Interviewer: An arginine sits beside two phenylalanines and a methionine on our target, a MarR family transcriptional regulator from Actinomycetes.

Target sequence: MATRDRSPKPRSSTSADIGRLLVAAGEMSKAAFAAAVADHDLTPQTARALFMLGEPASMRDLAEHLRCDASNVTGIADRLETAGWLERVPSAEDRRVKLLTLTDSGRELREELGRHVTATPYPADALTASERSELARLLTKLIDATPCPGHRGSRDAAAT

Starting minibinder: MFDFEGFSPDFILRFALNHFFNLLDEARRRNGGVLSPEDLAEAFRTLRELLRAYERAERRERRR

Here is the predicted structure of the unmutated complex.
């Protein structure tokens, strides 16, 4: 009978092992989110937009946060507006600017969808609240240690 | 600047992880499989904002 296993335990602490685990966790997170929002006939991108619109936002701001081009954002906004969840409202500060604003029905959906996402089984459910806090702390530590040229201030400094 | 008032810390963490990895996927798709320094910086900035929102929600829940 052939032996089944040469190594009973993996060497899971290396940087390569941590990187592999982060990729796997990311893929699982994407799948869980997609499954949860599909119950409401939403794509993940449209649902992300809905969650991001807790406060009114310009088309440009939404596009920047979603990191998608203008045609995709316009399509998302059109779908949400057609469903009755979004409207375009002139900004009080500059009426030439239209703000994407959730309707009352859109805000209700956002809240219900958020509850549904939280109620859907998720791999992190295996973690205690304390462990989830530690995960967030560790992720923040990684981000703060990463050398990136990130704070350029180039976004809107042109206006101010 | 996204307001997650009313959402649990658990939701915010789930959203943060999902969105961060989606941002990386989108950036790679735009750049033919390569992440530019600018795209990485933006994704990390966004993740940092979301983790700060998580921490605020966690503090609120502990006080209640």

How does the binder meet it?

Designer: Its opening loop and first helix cover that patch, the target's Arg48, Phe33, Phe51 and Met52, while its second helix reaches target Ser133 and Ile143. Every structure and binding outcome here is computed, not measured.

Interviewer: Each round edits the best design so far. Tell me if Phe2→Tyr + His19→Asp compromises predicted binding.

Designer: Yes, so both are dropped. Tyr2 keeps the same contacts. Asp19 forms a salt bridge with target Arg48 but gives up the target's Met52 and His65, and binder Asn18 and Asn22 lose their hydrogen bonds to that arginine. The bridge may not repay those losses.

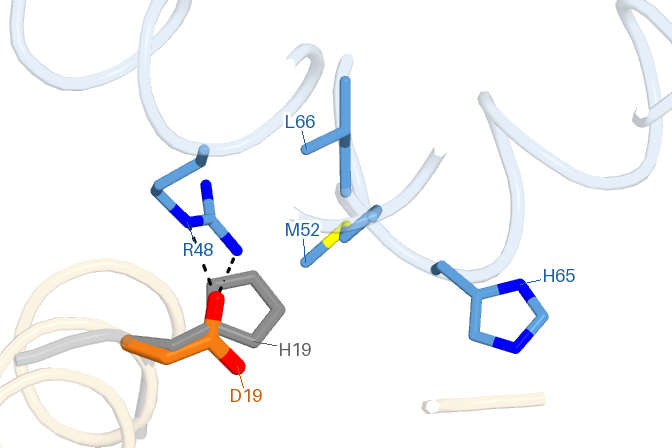
His19→Asp near target Arg48, Met52 and His65, with the old side chain gray, the new one orange and target residues blue. Only one of the repeated predictions is pictured each time, with dashes for its possible hydrogen bonds; the text counts only contacts that most of the models share.

Interviewer: With Asp3→Asn + Asn22→Tyr, is the binder predicted to become less sticky?

Designer: No, stickier, and both carry forward. Asn3 removes a negative charge beside target Glu55. Tyr22 lies against the target's Arg48 and Gln45, shifting its hydrogen bond from the former to the latter. Less repulsion or broader contact could explain it.

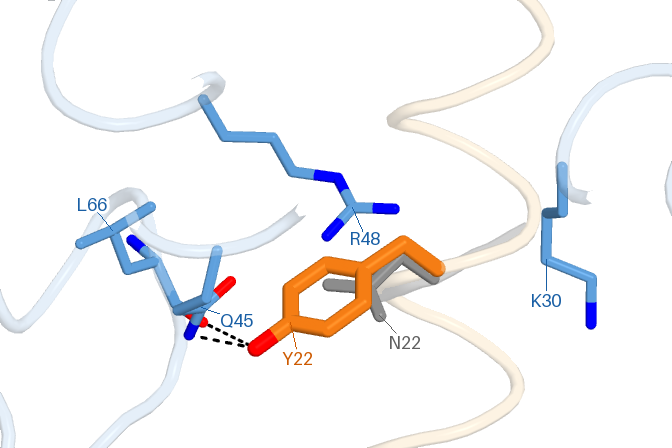
Asn22→Tyr near target Gln45 and Arg48.

Interviewer: Does Phe21→Ser + Glu42→Phe reduce predicted affinity?

Designer: No, it raises it, and both stay. Ser21 loses contact with target Leu22 but hydrogen-bonds to target Glu27. Phe42 gives up a salt bridge with target Arg67 yet still rests against it, as aromatic rings often do with arginine. Neither edit can take sole credit.

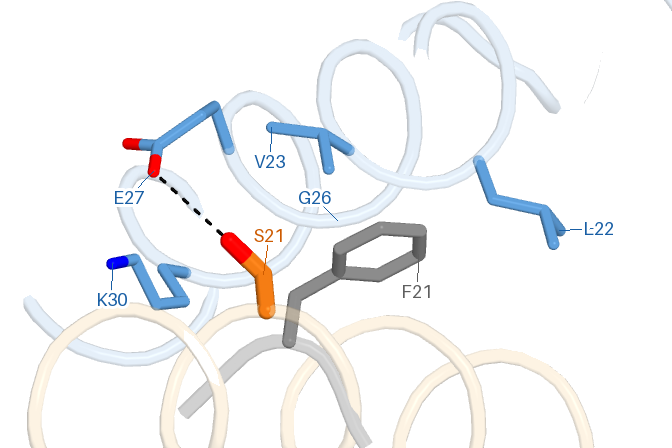
Phe21→Ser near target Leu22, Glu27 and Lys30.

Interviewer: Sort Ser8→Tyr + Glu58→Asp: stronger, weaker or no change?

Designer: No predicted change, and ties aren't kept. Tyr8 settles against target Thr118, which serine only grazed, and the shorter Asp58 still hydrogen-bonds to target Ser133.

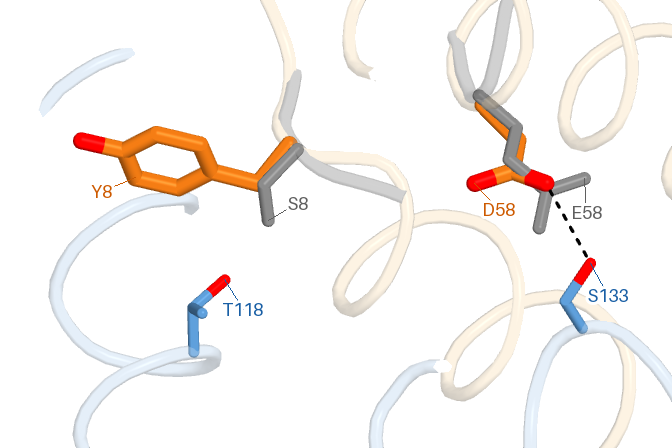
Glu58→Asp and Ser8→Tyr with target Ser133 and Thr118.

Interviewer: Tell me if Asn18→Thr + Tyr22→Asp compromises binding.

Designer: No, predicted binding is intact. Thr18 trades a hydrogen bond to target Arg48 for bonding to target Ser29. Asp22 loses tyrosine's hold on the target's Gln45 and Leu66 but forms salt bridges with its Lys30 and Arg48, perhaps in compensation.

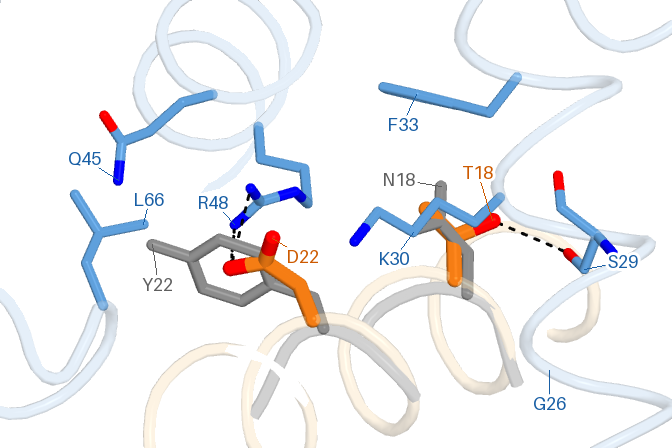
Asn18→Thr and Tyr22→Asp near target Ser29, Lys30 and Arg48.

Interviewer: Does Arg45→Thr + Glu58→Lys make it less sticky?

Designer: It's predicted to be about equally sticky. Binder position 45 has no lasting contact either way. Lys58 loses the hydrogen bond to target Ser133, which therefore looks dispensable.

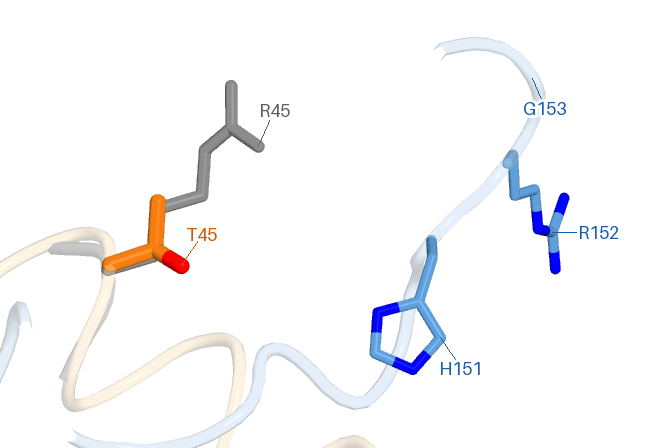
Arg45→Thr near target His151, Arg152 and Gly153.

Interviewer: Does Leu24→Ala + Leu47→Ala reduce affinity?

Designer: Yes, predicted affinity falls sharply, so both are discarded. Leu24 only brushed target Val23, while Leu47 lay against target Ile143, and neither alanine holds a contact. The visible loss is small for such a drop, so these leucines may also brace the binder's helices.

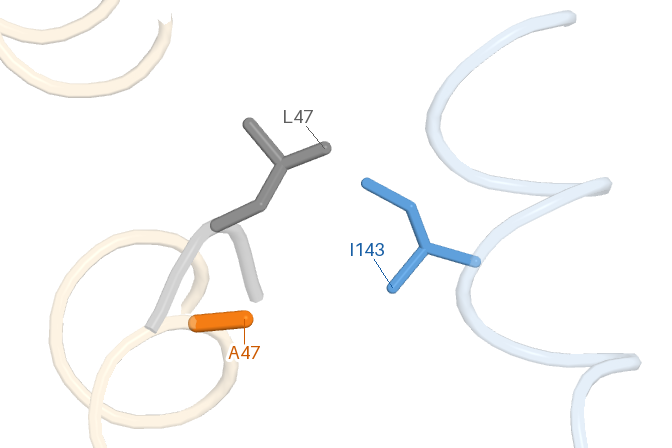
Leu47→Ala near target Ile143.

Interviewer: Which bin for Arg14→Gln + Leu23→Lys?

Designer: Much weaker in the prediction, so neither stays. Arg14 hydrogen-bonded to the target backbone at Val117, Thr118 and Thr120 and paired with target Asp125. The shorter, neutral Gln14 keeps only contact with target Tyr122. Lys23 gains a bond to the backbone of target Leu66 but brings positive charge near target Arg48. Either edit could hurt.

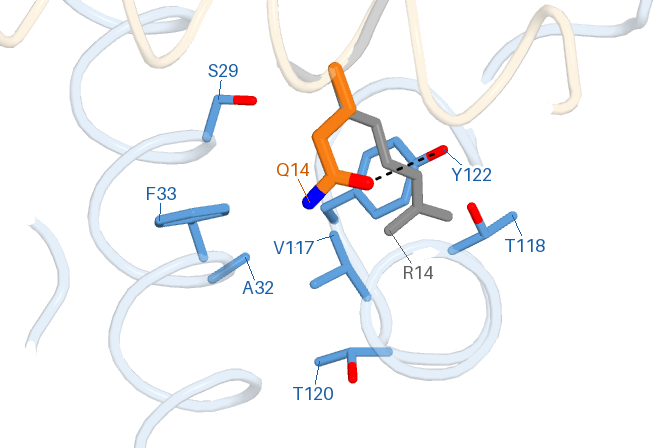
Arg14→Gln near target Val117, Thr118, Thr120 and Tyr122.

Interviewer: Tell me if Arg30→Asp + Arg45→Leu compromises binding.

Designer: No, modelled binding holds. Asp30 sheds both a hydrogen bond to the backbone of target Arg67 and the repulsion from its charge, which may cancel. Leu45 reaches target Cys148 without evident benefit.

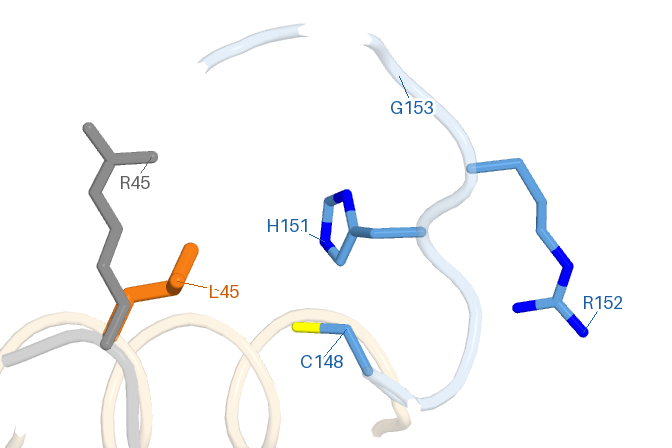
Arg45→Leu near target Cys148.

Interviewer: With Phe4→Val + Glu58→Val, is it less sticky?

Designer: Yes, in the prediction, so we discard them. Val4 no longer reaches target Phe51, and Val58 cannot hydrogen-bond to target Ser133. Since Lys58 lost that bond harmlessly, the missing ring is the likelier cause.

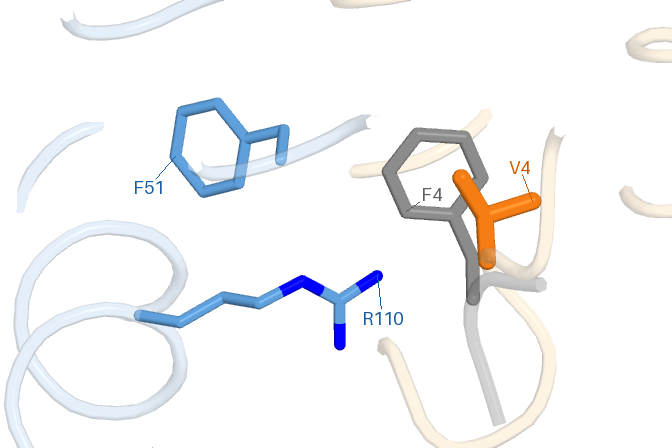
Phe4→Val near target Phe51 and Arg110.

Interviewer: Does Phe11→Val + Glu58→Asn reduce affinity?

Designer: Yes, predicted affinity drops, and neither is kept. Val11 still meets the target's Phe51 and Gly114 but swaps its Val117 for Thr118, while Asn58 retains the bond to target Ser133. I infer that valine underfills this hydrophobic spot.

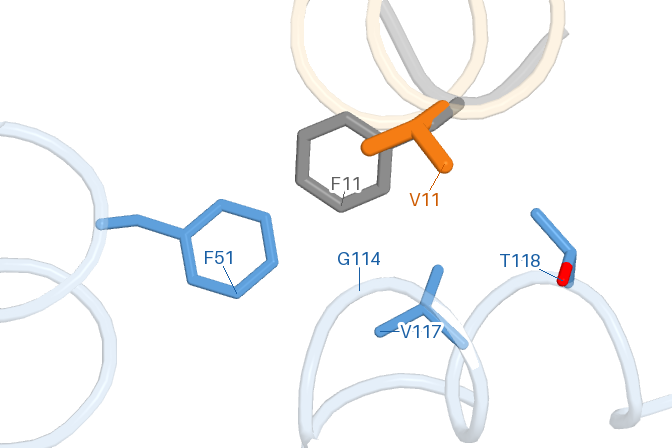
Phe11→Val near target Phe51, Gly114 and Val117.

Interviewer: Sort Asn18→Ala + Tyr22→Phe.

Designer: A stronger predicted binder, and the new best design so far. Both edits give up hydrogen bonds. Ala18 stays against the target's Ser29 and Phe33, and Phe22 nestles among its Lys30, Phe33, Pro44 and Arg48. Binder Glu26 also gains a salt bridge to that arginine. Burying fewer polar groups beside target Phe33 may help.

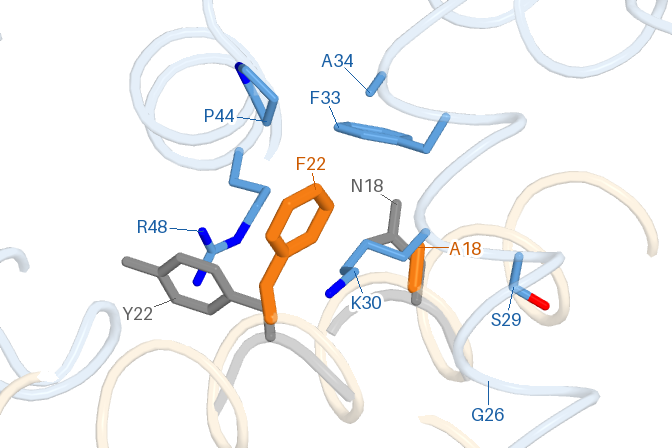
Tyr22→Phe and Asn18→Ala near target Ser29, Phe33, Pro44 and Arg48.

Interviewer: Tell me if Leu17→Phe + Pro37→Glu compromises binding.

Designer: No, it's predicted to stay level. Phe17 reaches target Leu139, and Glu37 loses proline's faint touch on target Pro149. The new hydrophobic contact brings no visible gain.

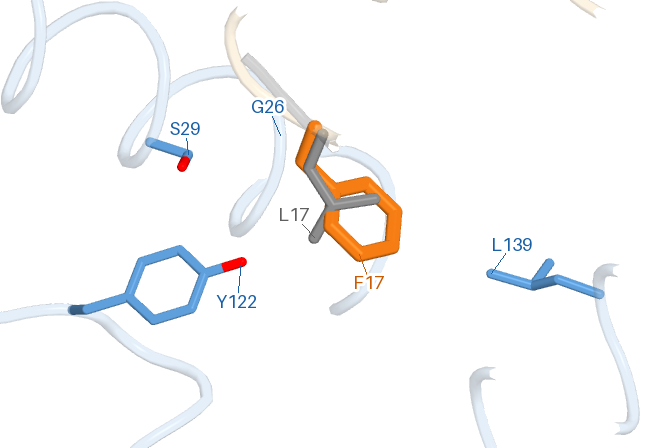
Leu17→Phe near target Tyr122 and Leu139.

Interviewer: Is Phe44→Leu + Tyr54→Phe less sticky?

Designer: About equally sticky, as modelled. Leu44 still meets target Ile143, and Phe54 still covers the target's Ser133 and Ala136, so the tyrosine hydroxyl seems unnecessary.

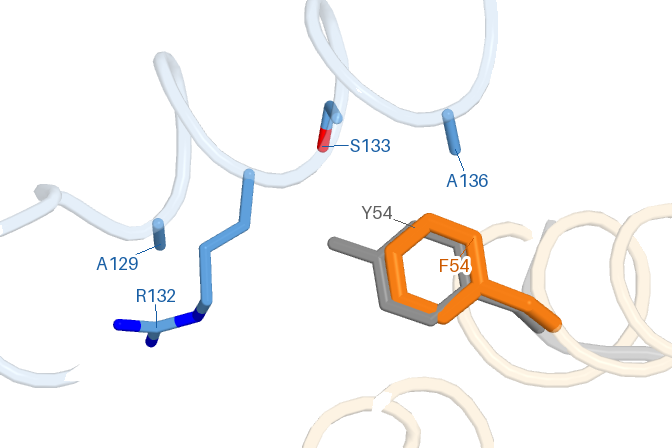
Tyr54→Phe near target Ser133 and Ala136.

Interviewer: Does Ser21→Ala + Leu35→Ile reduce affinity?

Designer: No, predicted affinity stays about the same. Ala21 remains against the target's Gly26 and Lys30 without serine's hydrogen bonds, so those apparently matter little. Binder position 35, in a loop, makes no stable contact either way.

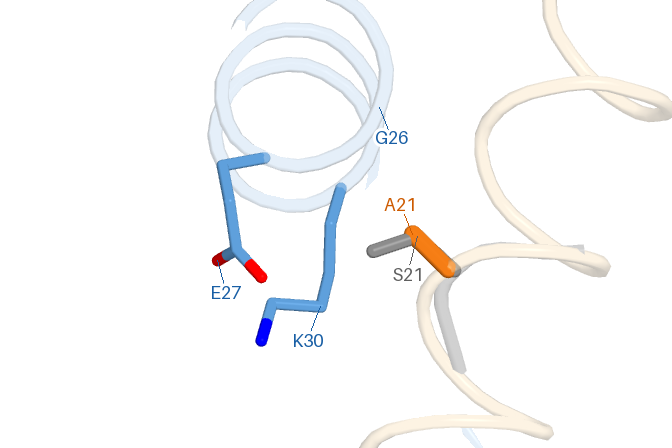
Ser21→Ala near target Gly26, Glu27 and Lys30.

Interviewer: Which bin for Leu40→Phe + Arg48→Asp, on the binder's second helix?

Designer: No predicted change. Position 40 stays clear of the target. Asp48 still touches target Ile143 but turns a salt bridge with target Asp144 into a like-charge pairing. The contacts don't explain why that is tolerated.

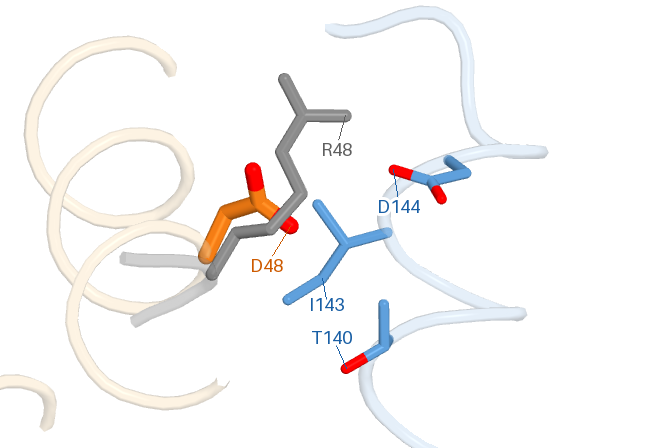
Binder Arg48→Asp near target Ile143 and Asp144.

Interviewer: Tell me if Phe22→Tyr + Phe44→Leu compromises binding.

Designer: No, predicted binding is intact. Tyr22 loses target Phe33 but keeps its other neighbors, and Leu44 again meets target Ile143. With either ring acceptable, the earlier gain may owe more to Ala18, though that edit never appears alone.

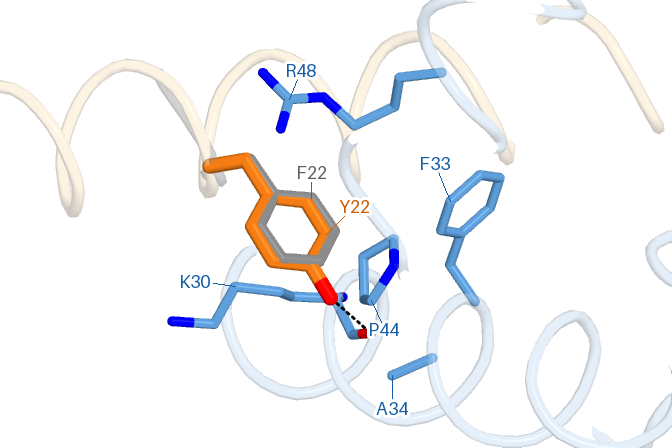
Phe22→Tyr near target Lys30, Phe33, Pro44 and Arg48.

Interviewer: With Phe7→Met + Phe42→Leu, does it become less sticky?

Designer: Yes, predicted binding weakens, so both are dropped. Met7 keeps the target's Phe51 and Arg110 but loses its Glu111. Leu42 keeps the target's Arg67 but loses its Glu64 and His65. Broad rings probably cover these surfaces better, though the edits can't be separated.

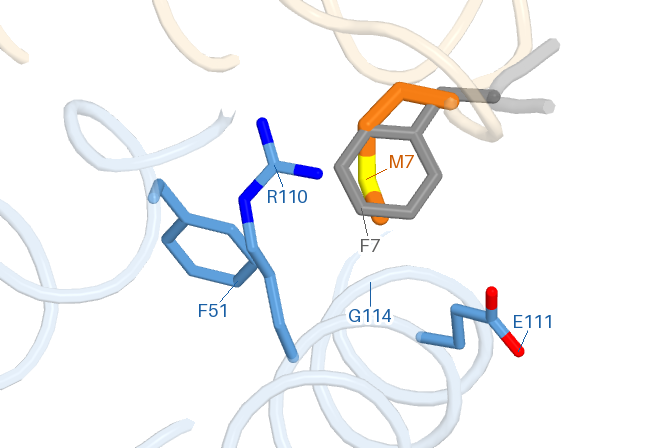
Phe7→Met near target Phe51, Arg110 and Glu111.

Interviewer: Which design comes out best overall?

Designer: The one with Asp3→Asn + Asn18→Ala + Phe21→Ser + Asn22→Phe + Glu42→Phe. It is predicted to bind far better than the start, with a confidently modelled interface.

Final sequence: MFNFEGFSPDFILRFALAHFSFLLDEARRRNGGVLSPEDLAFAFRTLRELLRAYERAERRERRR

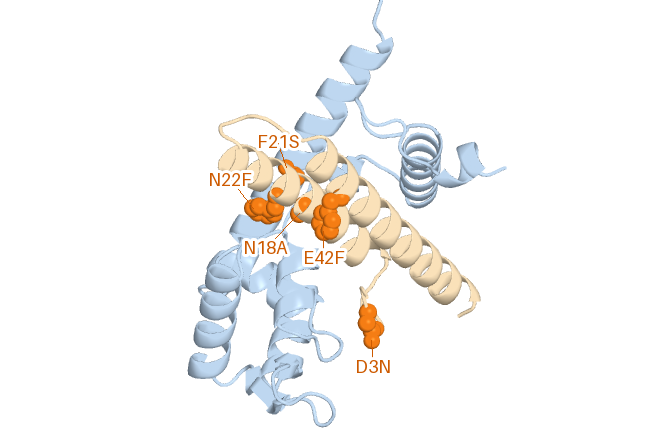
The final complex, with the target pale blue, the binder pale orange and side chains that differ from the start as orange spheres.

Interviewer: What does this target want from a binder?

Designer: The predictions favor phenylalanines at binder positions 4, 7 and 11 around target Phe51, and an arginine at 14 reaching the target backbone from Val117 to Thr120. They favor small side chains at 18 and 21, either phenylalanine or tyrosine at 22 against target Arg48, phenylalanine at 42 beside target Arg67, and a neutral residue at 3 near target Glu55. Binder His19, Leu24 and Leu47 look worth keeping, while positions 45 and 58 seem permissive.

Because the edits came in pairs, each assignment is an inference. Still, the predictions argue against shrinking the hydrophobic anchors, putting positive charge at 23, or trading the histidine's contacts at 19 for a salt bridge.